Engineer: The target is the ethanolamine utilization protein EutQ: MTGVTVTKPSYSAAEDRDFGPAKIEHRTAGTALSKLGTYFMVFQEDFYSDPWQLQYEESIFVIKGQLRIREGDKVTVGDPGDLVVLPKGVIVEYGGDIGTEVVLSITPVNWRDEI

The starting nanobody, numbered sequentially along its chain, is: EVQLVESGGGLVQPGGSLRLSCAASGSISGVLSKAWYRQAPGKGRELVAGIYIGDILYYADSVKGRFTISRDNAKNTLYLQMNSLRPEDTAVYYCAFRLLSKTGLMGKQYWGQGTLVTVSS

Folding the sequences together gives this model.
């Protein structure tokens, strides 16, 4: 696939949901992007994910609700309009109010090939 | 496929110590993290301690200073040394390895069967 394209929300059942409290969609899957991956998330439960050590750099834009990123005993809060940035190597748990929606981007999206 | 088998659980008095072991076998490739979780009756499973890429260690606040996670790569074994045990540490303890997954954004978590730790006088 080449050129400028548009992807639309689908949230298909075939997508991996091993993210704990949130439904997640890889919105750039099947596009011409090779390094940048963009995902949309909707929080459906009121608990934190398991700790995850980032294998990539990540930014999260908060569309609505409230995002909470827990690092040990420290919680970073993102309100609508905020951009939360997560460097590679941090160990975080993802949380948010039920109904919170975010868009996040990671690089490199092909991180599995590099480790 | 990976299989995890915990051992070392048992009954111990408050203030006592136990050492849990987790023997890993099978195809152990692409390990992202190794961790101990616990689940007390009527509660959700919680992370106790973990070893992450770069040998970065994580401990839950409730166990810091009392528990020590370690590993022996030659034996494919993960350990949890639990000292100064308290009644609230009573739980089934599970070993978990997170491995690379072709489809999962955060990999795939594999679990052992659990080993019971009871702390009471």
């Amino acid at each position: 696939m080449t050129g400028v394209t548009v992807t639309k929300p689908s949230y298909s059942a075939a997508e991996d949901r091993d993210f704990g409290p949130a439904k997640i969609e890889h919105r750039t899957a099947g596009t011409a992007l090779s390094k940048l991956g963009t995902y949309f998330m909707v929080f459906q439960e009121d608990f934190y994910s398991d700790p995850w050590q980032l294998q990539y750099e990540e930014s999260i834009f908060v569309i609505k609700g409230q995002l909470r990123i827990r690092e040990g005993d420290k919680v970073t809060v993102g309100d609508p309009g905020d951009l939360v940035v997560l460097p590679k190597g941090v160990i975080v748990e993802y949380g948010g109010d039920i109904g919170t929606e975010v868009v996040l981007s990671i690089t490199p999206v092909n991180w599995r090939d590099e480790i | 496929e990976v299989q995890l088998v915990e051992s070392g659980g048992g009954l111990v008095q408050p203030g006592g110590s136990l050492r849990l072991s987790c023997a890993a076998s099978g195809s152990i490739s692409g390990v992202l993290s190794k961790a101990w979780y616990r689940q007390a009756p009527g509660k959700g499973r919680e992370l106790v301690a973990g070893i992450y890429i770069g040998d970065i260690l994580y401990y839950a606040d409730s166990v810091k200073g009392r528990f020590t996670i370690s590993r022996d790569n030659a034996k494919n074994t993960l350990y949890l040394q639990m000292n100064s045990l308290r009644p609230e540490d009573t739980a089934v303890y599970y070993c978990a390895f997170r491995l690379l997954s072709k489809t999962g954004l955060m990999g795939k978590q594999y679990w052992g069967q659990g080993t019971l730790v009871t702390v009471s006088s």

Analyst: Every structure and effect here is predicted, with no binding measurements behind it.

Engineer: The first step is Y52→V with L105→E. In the binder, Y52 rests against target Q53 and I91, while L105 meets target Y39 and makes a backbone hydrogen bond with target R112. What happens?

Analyst: The modelled interaction gets weaker, and no reliable binding pose emerges. Losing a ring or putting charge in place of leucine could each be responsible. The starting design remains the parent sequence.

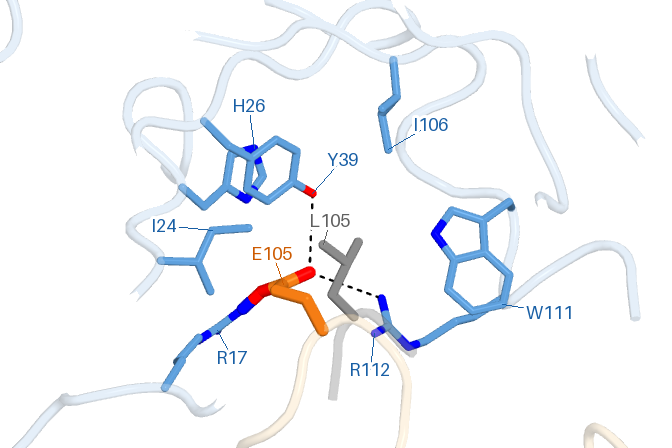
L105→E near target Y39, I106 and R112, with the old side chain gray, the new one orange and target residues blue. In every panel, a dashed line is a polar contact in that particular model; the text follows the consensus of the predictions, so the two can differ.

Engineer: Next come R98→M and T103→Q. R98 forms a salt bridge with target D50 and lies against target W52; T103 grazes target D16 and R112.

Analyst: The pair is expected to enhance affinity and is kept. M98 gives up the salt bridge but stays against target W52, while Q103 meets target D16 and gains a backbone hydrogen bond with target R112. Nearby hydrogen bonds rearrange too, so the gain may reflect a resettled CDR3 loop.

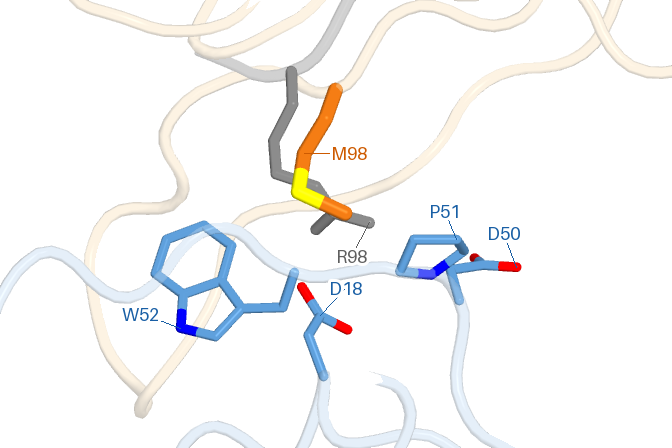
R98→M beside target D50, P51 and W52.

Engineer: What about I53→R alone? This CDR2 residue has a backbone hydrogen bond with target Q53.

Analyst: The predicted effect is positive, and R53 joins the parent sequence. It retains that bond, adds one to target Q55 and lies against target I115. Arginine's long stem and polar tip probably suit this mixed surface.

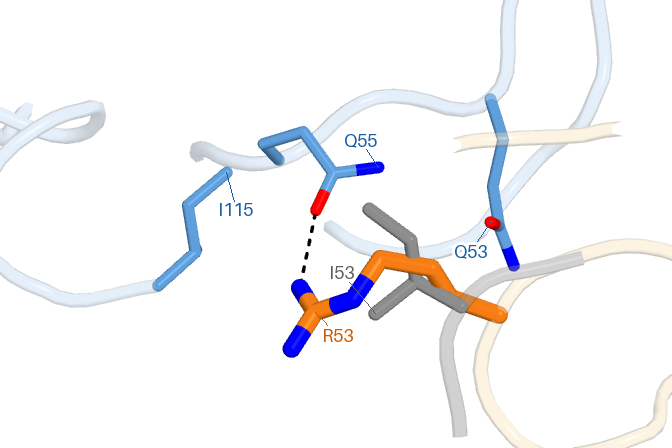
I53→R with target Q53, Q55 and I115.

Engineer: Now Y52→F, S101→T and G107→L. Y52 touches target Q53 and I91, S101 hydrogen-bonds to target R112, and G107 skims target W52.

Analyst: The calculation strongly disfavors them and cannot place the binder with confidence. Extra bulk at 101 or 107 may distort CDR3, but the edits can't be separated. None is kept.

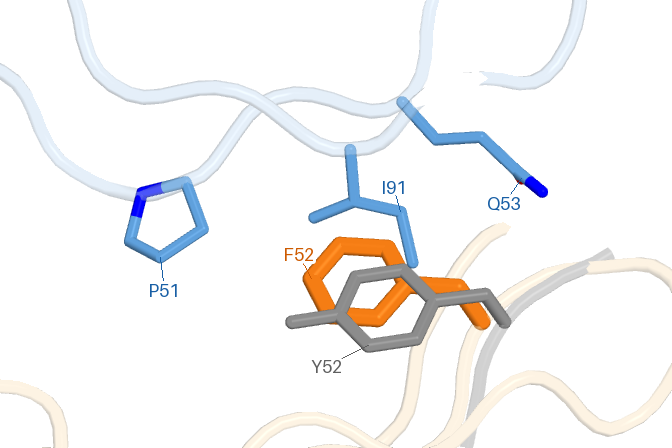
Y52→F near target P51, Q53 and I91.

Engineer: And R53→Q, S101→N and L105→R? R53 spans target Q53, Q55 and I115, S101 bonds to target R112, and L105 now nestles among target I24, Y39, Y56 and I106.

Analyst: Predicted affinity falls sharply, leaving the pose uncertain and the parent sequence unchanged. As with glutamate earlier, a charge at 105 plausibly suits those hydrophobic neighbors poorly, though the other edits may contribute.

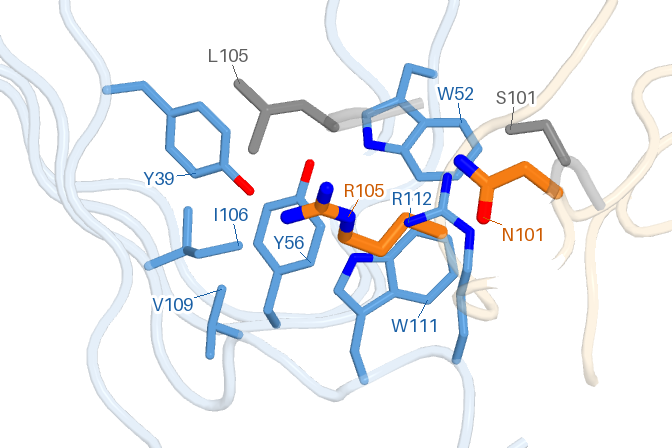
L105→R and S101→N overlaid on the parent sequence's pose, near target Y39, Y56, I106 and R112.

Engineer: Suppose R53→I accompanies L100→A. R53 has those same partners, and L100 sits against target W111, R112 and I115.

Analyst: That is expected to reduce affinity, so both are dropped. I53 retains only the backbone bond, and A100 just brushes target I115. The reversal fits arginine's earlier gain, and alanine is probably too short to cover its patch.

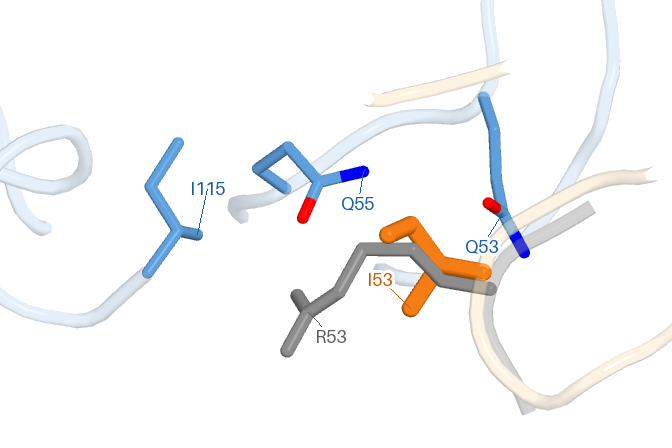
R53→I with target Q53, Q55 and I115.

Engineer: How do Y52→F and M98→R fare? Y52 contacts target Q53 and I91, and M98 contacts target W52.

Analyst: The predicted effect is about neutral, and the parent sequence stands. F52 keeps tyrosine's partners. R98 adds a salt bridge to target D18 and a hydrogen bond to the backbone of target P51, but binder S101 and Q103 each lose a bond to target R112. These changes may cancel.

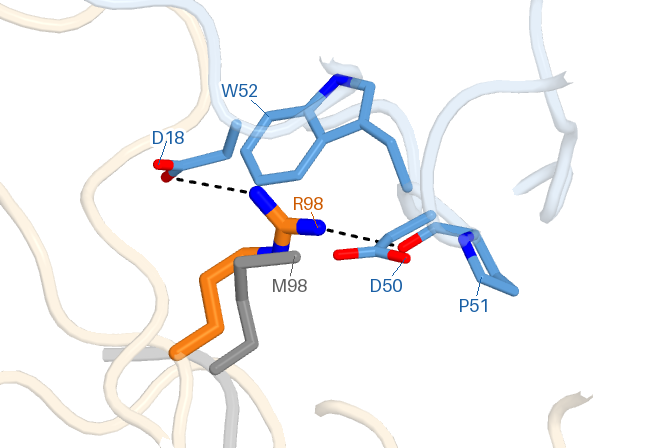
M98→R among target D18, D50, P51 and W52.

Engineer: Then L100→W with Q103→G? L100 covers target W111, R112 and I115, and Q103 has its backbone bond with target R112.

Analyst: The modelled interaction gets much weaker, with no trustworthy pose, and both are discarded. Tryptophan may be too large here, or glycine may loosen the loop.

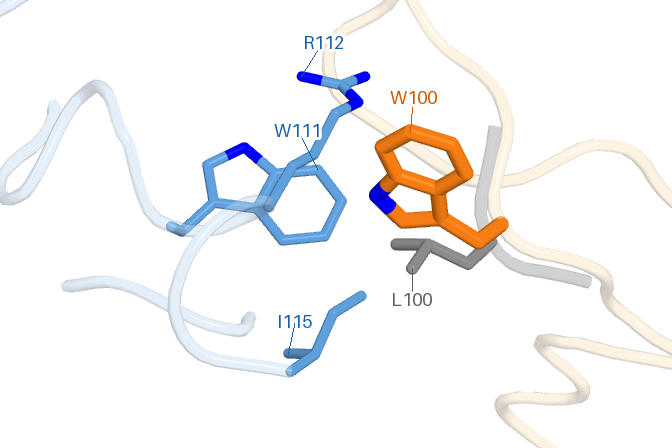
L100→W beside target W111, R112 and I115.

Engineer: Consider L32→M and Y52→K. L32, in CDR1, leans on target W52, and Y52 on target Q53 and I91.

Analyst: The predicted effect is strongly negative, and the binder finds no convincing placement. Lysine may be a poor substitute for a ring beside target I91, although methionine's share is unknown. Neither carries forward.

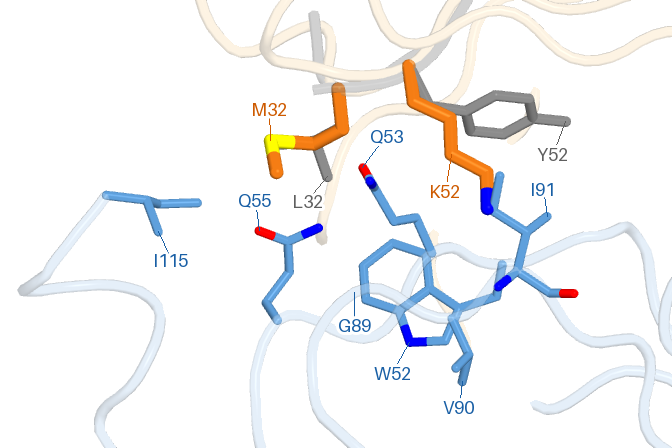
Y52→K and L32→M overlaid on the parent sequence's pose, near target W52, Q53 and I91.

Engineer: What if Y52→F comes with Y58→S? Y52 still meets target Q53 and I91, while Y58 touches target G72.

Analyst: This pair is favored by the calculation and enters the parent sequence. F52 keeps its partners and adds target P51, while S58 has no lasting contact. A less polar ring may fit better, but F52 also appears in a neutral step, so removing the bulk at 58 may matter.

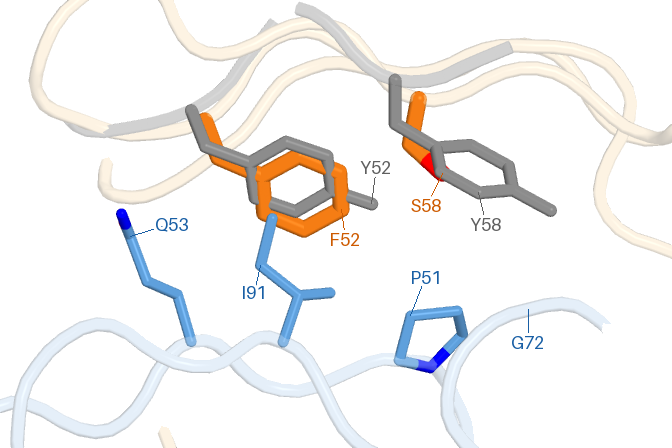
Y52→F and Y58→S with target P51, Q53, G72 and I91.

Engineer: Next are F52→H and G104→N. F52 lies across target P51, Q53 and I91, and G104 has a backbone hydrogen bond with target R112.

Analyst: They are expected to reduce affinity greatly and are left out. H52 loses target P51. N104 keeps its bond, but binder S101 and M106 lose bonds to target R112, as does L105 to target Y56. A more polar ring and a disturbed CDR3 could both contribute.

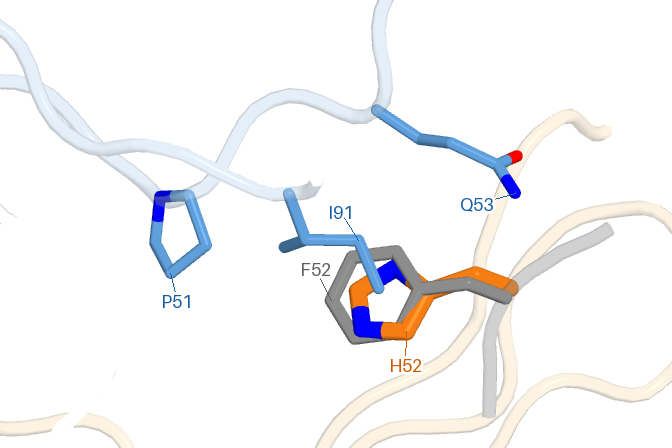
F52→H against target P51, Q53 and I91.

Engineer: What does L32→F do by itself, given that L32 rests on target W52?

Analyst: The modelled interaction weakens, so leucine stays. F32 reaches target Q53 and Q55 as well, but binder L100, S101 and M106 all lose interactions with target R112. The larger ring seems to gain local contact by displacing CDR3.

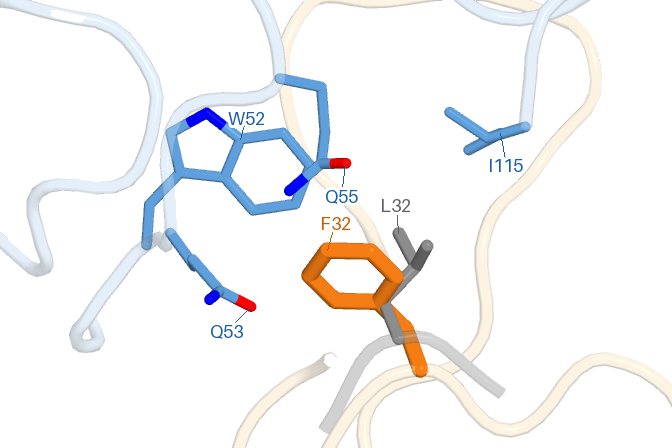
L32→F near target W52, Q53, Q55 and I115.

Engineer: And F52→H with I56→M? F52 covers target P51, Q53 and I91, while I56 only grazes the latter two.

Analyst: The calculation disfavors this pair, and it is set aside. M56 remains peripheral, while H52 and binder L47 both lose target P51. That repeated loss suggests histidine fits less well than phenylalanine, though it is never changed alone.

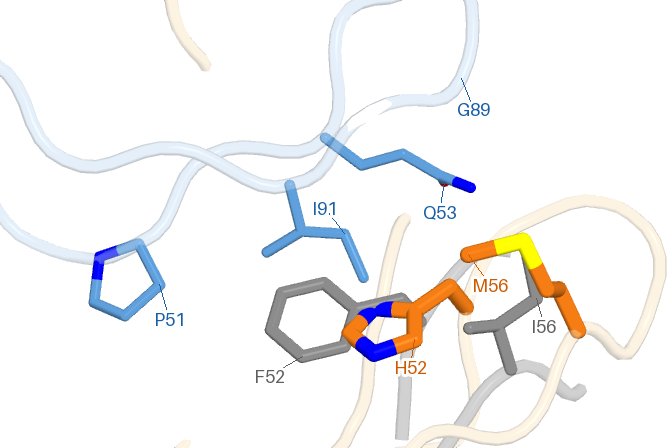
F52→H and I56→M with target P51, Q53, G89 and I91.

Engineer: Now M98→R with L100→I. M98 touches target W52, and L100 touches target W111, R112 and I115.

Analyst: Predicted affinity rises, and both are kept. R98 stays against target W52 and bonds to the backbone of target P51. I100 keeps leucine's partners, and binder L32 gains target W111. Several CDR3 hydrogen bonds disappear, so the contacts don't fully explain the gain.

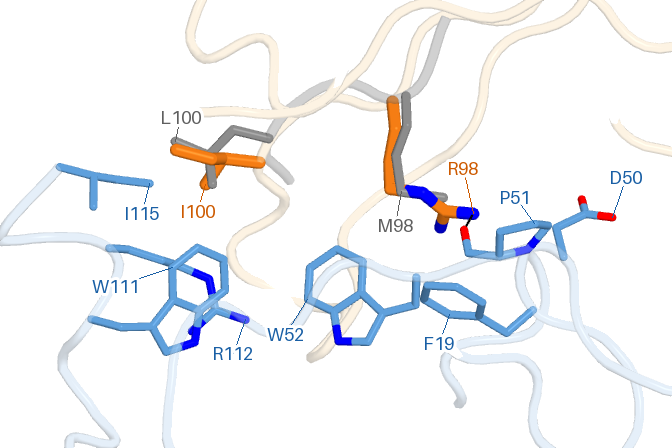
L100→I and M98→R near target P51, W52, W111, R112 and I115.

Engineer: How about I56→V, S58→L and G104→S? I56 brushes target Q53 and I91, S58 has no stable partner, and G104 makes its backbone bond with target R112.

Analyst: The modelled interaction gets stronger, and all three join the parent sequence. V56 and S104 preserve the old contacts, and L58 lightly touches target I91. Serine might steady the loop, but such small contact changes leave the cause unclear.

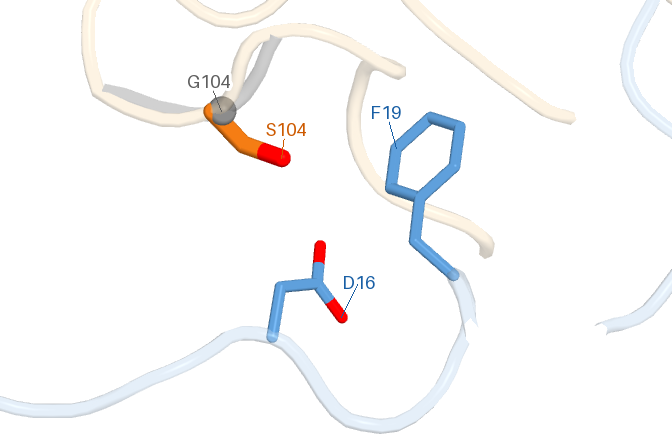
G104→S near target D16 and F19.

Engineer: Take F52→N and R98→W. F52 meets target P51, Q53 and I91; R98 bonds to the backbone of target P51 and lies along target W52.

Analyst: A large drop in affinity is predicted, with no dependable pose, so neither stays. Asparagine offers little hydrophobic surface, and rigid tryptophan may not fit where flexible arginine and methionine do.

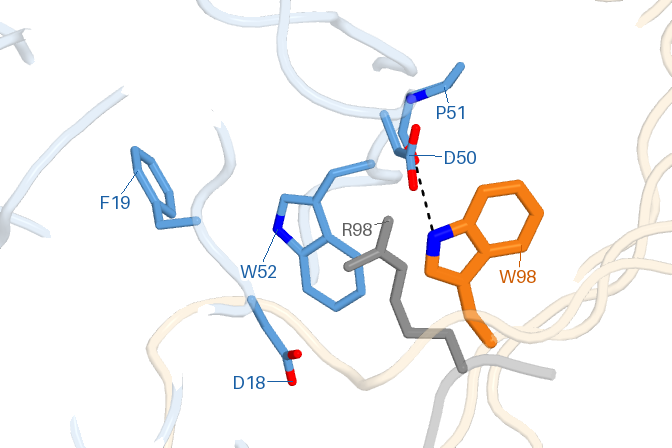
R98→W among target D18, F19, D50, P51 and W52.

Engineer: What of L32→F with R53→K? L32 now contacts target W52, Q55 and W111, and R53 contacts target Q53, Q55 and I115.

Analyst: These are strongly disfavored by the calculation and are not kept. F32 adds target I115, but K53 retains only the backbone bond. Binder Y37 and L47 lose target P51, and I100 loses target W111. Phenylalanine probably crowds the site again, and lysine's charge apparently cannot replace arginine's broader tip.

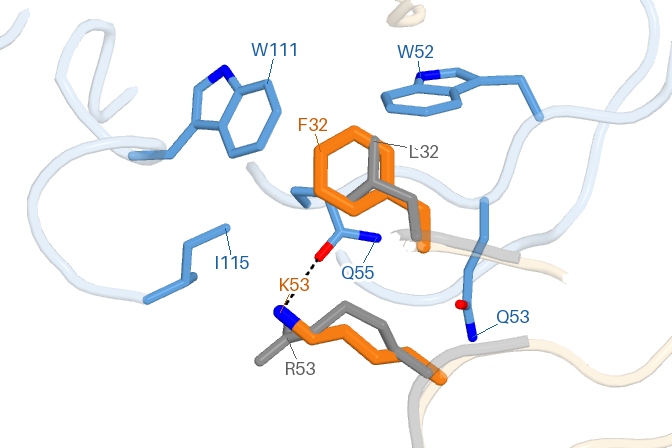
L32→F and R53→K with target W52, Q53, Q55, W111 and I115.

Engineer: And L32→V with K102→W? L32 sits against target W52, Q55 and W111, while K102 skims target R112.

Analyst: The predicted effect is negative, and the parent sequence holds. W102 settles against target R112, but V32 makes only glancing contacts, and binder I100 loses target R112 and I115. Valine may be too short to support this region.

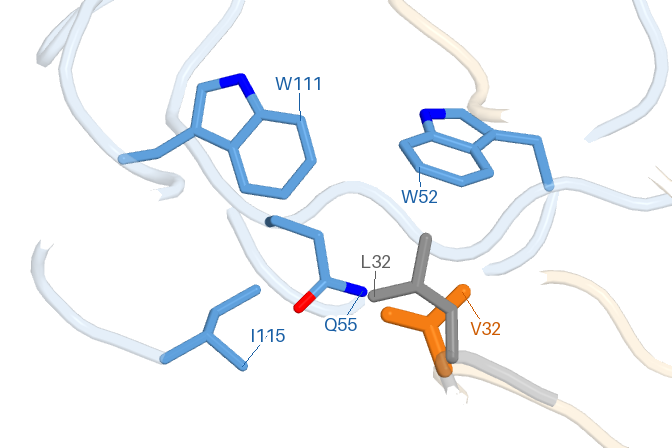
L32→V near target W52, Q55, W111 and I115.

Engineer: Which design comes out best overall?

Analyst: It carries Y52→F, I53→R, I56→V, Y58→L, L100→I, T103→Q and G104→S, with R98 restored. Its interface is confidently modelled, and its predicted affinity is far better than at the start: EVQLVESGGGLVQPGGSLRLSCAASGSISGVLSKAWYRQAPGKGRELVAGIFRGDVLLYADSVKGRFTISRDNAKNTLYLQMNSLRPEDTAVYYCAFRLISKQSLMGKQYWGQGTLVTVSS

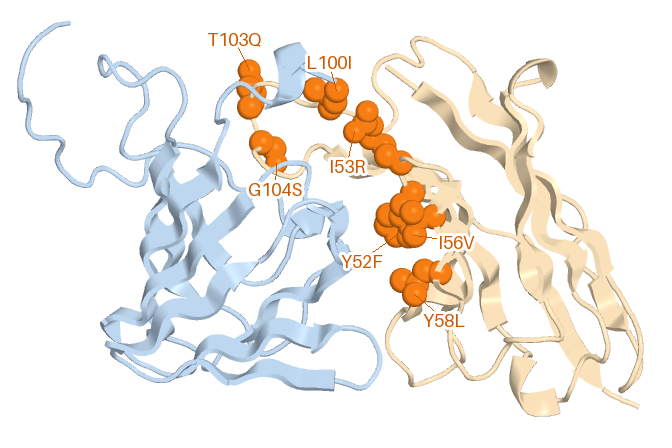
The final complex, with the target pale blue, the binder pale orange and side chains that differ from the start as orange spheres.

Engineer: So what does this target want from a binder?

Analyst: The predictions favor hydrophobic cover around target W52 and W111, from binder L32, I100 and M106, with L105 against target Y39 and Y56. They favor a nonpolar ring at binder 52 over target P51 and I91, with framework Y37 and L47 also against that proline. Binder 53 does best as arginine, reaching target Q55 and I115, and 98 accepts a long, flexible side chain. Small residues at binder 101 and 104 accompany backbone hydrogen bonds with target R112.

The clearest thing to avoid is phenylalanine at binder 32. With less certainty, because the edits come in groups, the predictions also disfavor charge at 105, small or polar replacements at 52, tryptophan at 98 or 100, and shorter side chains at 32 or 100.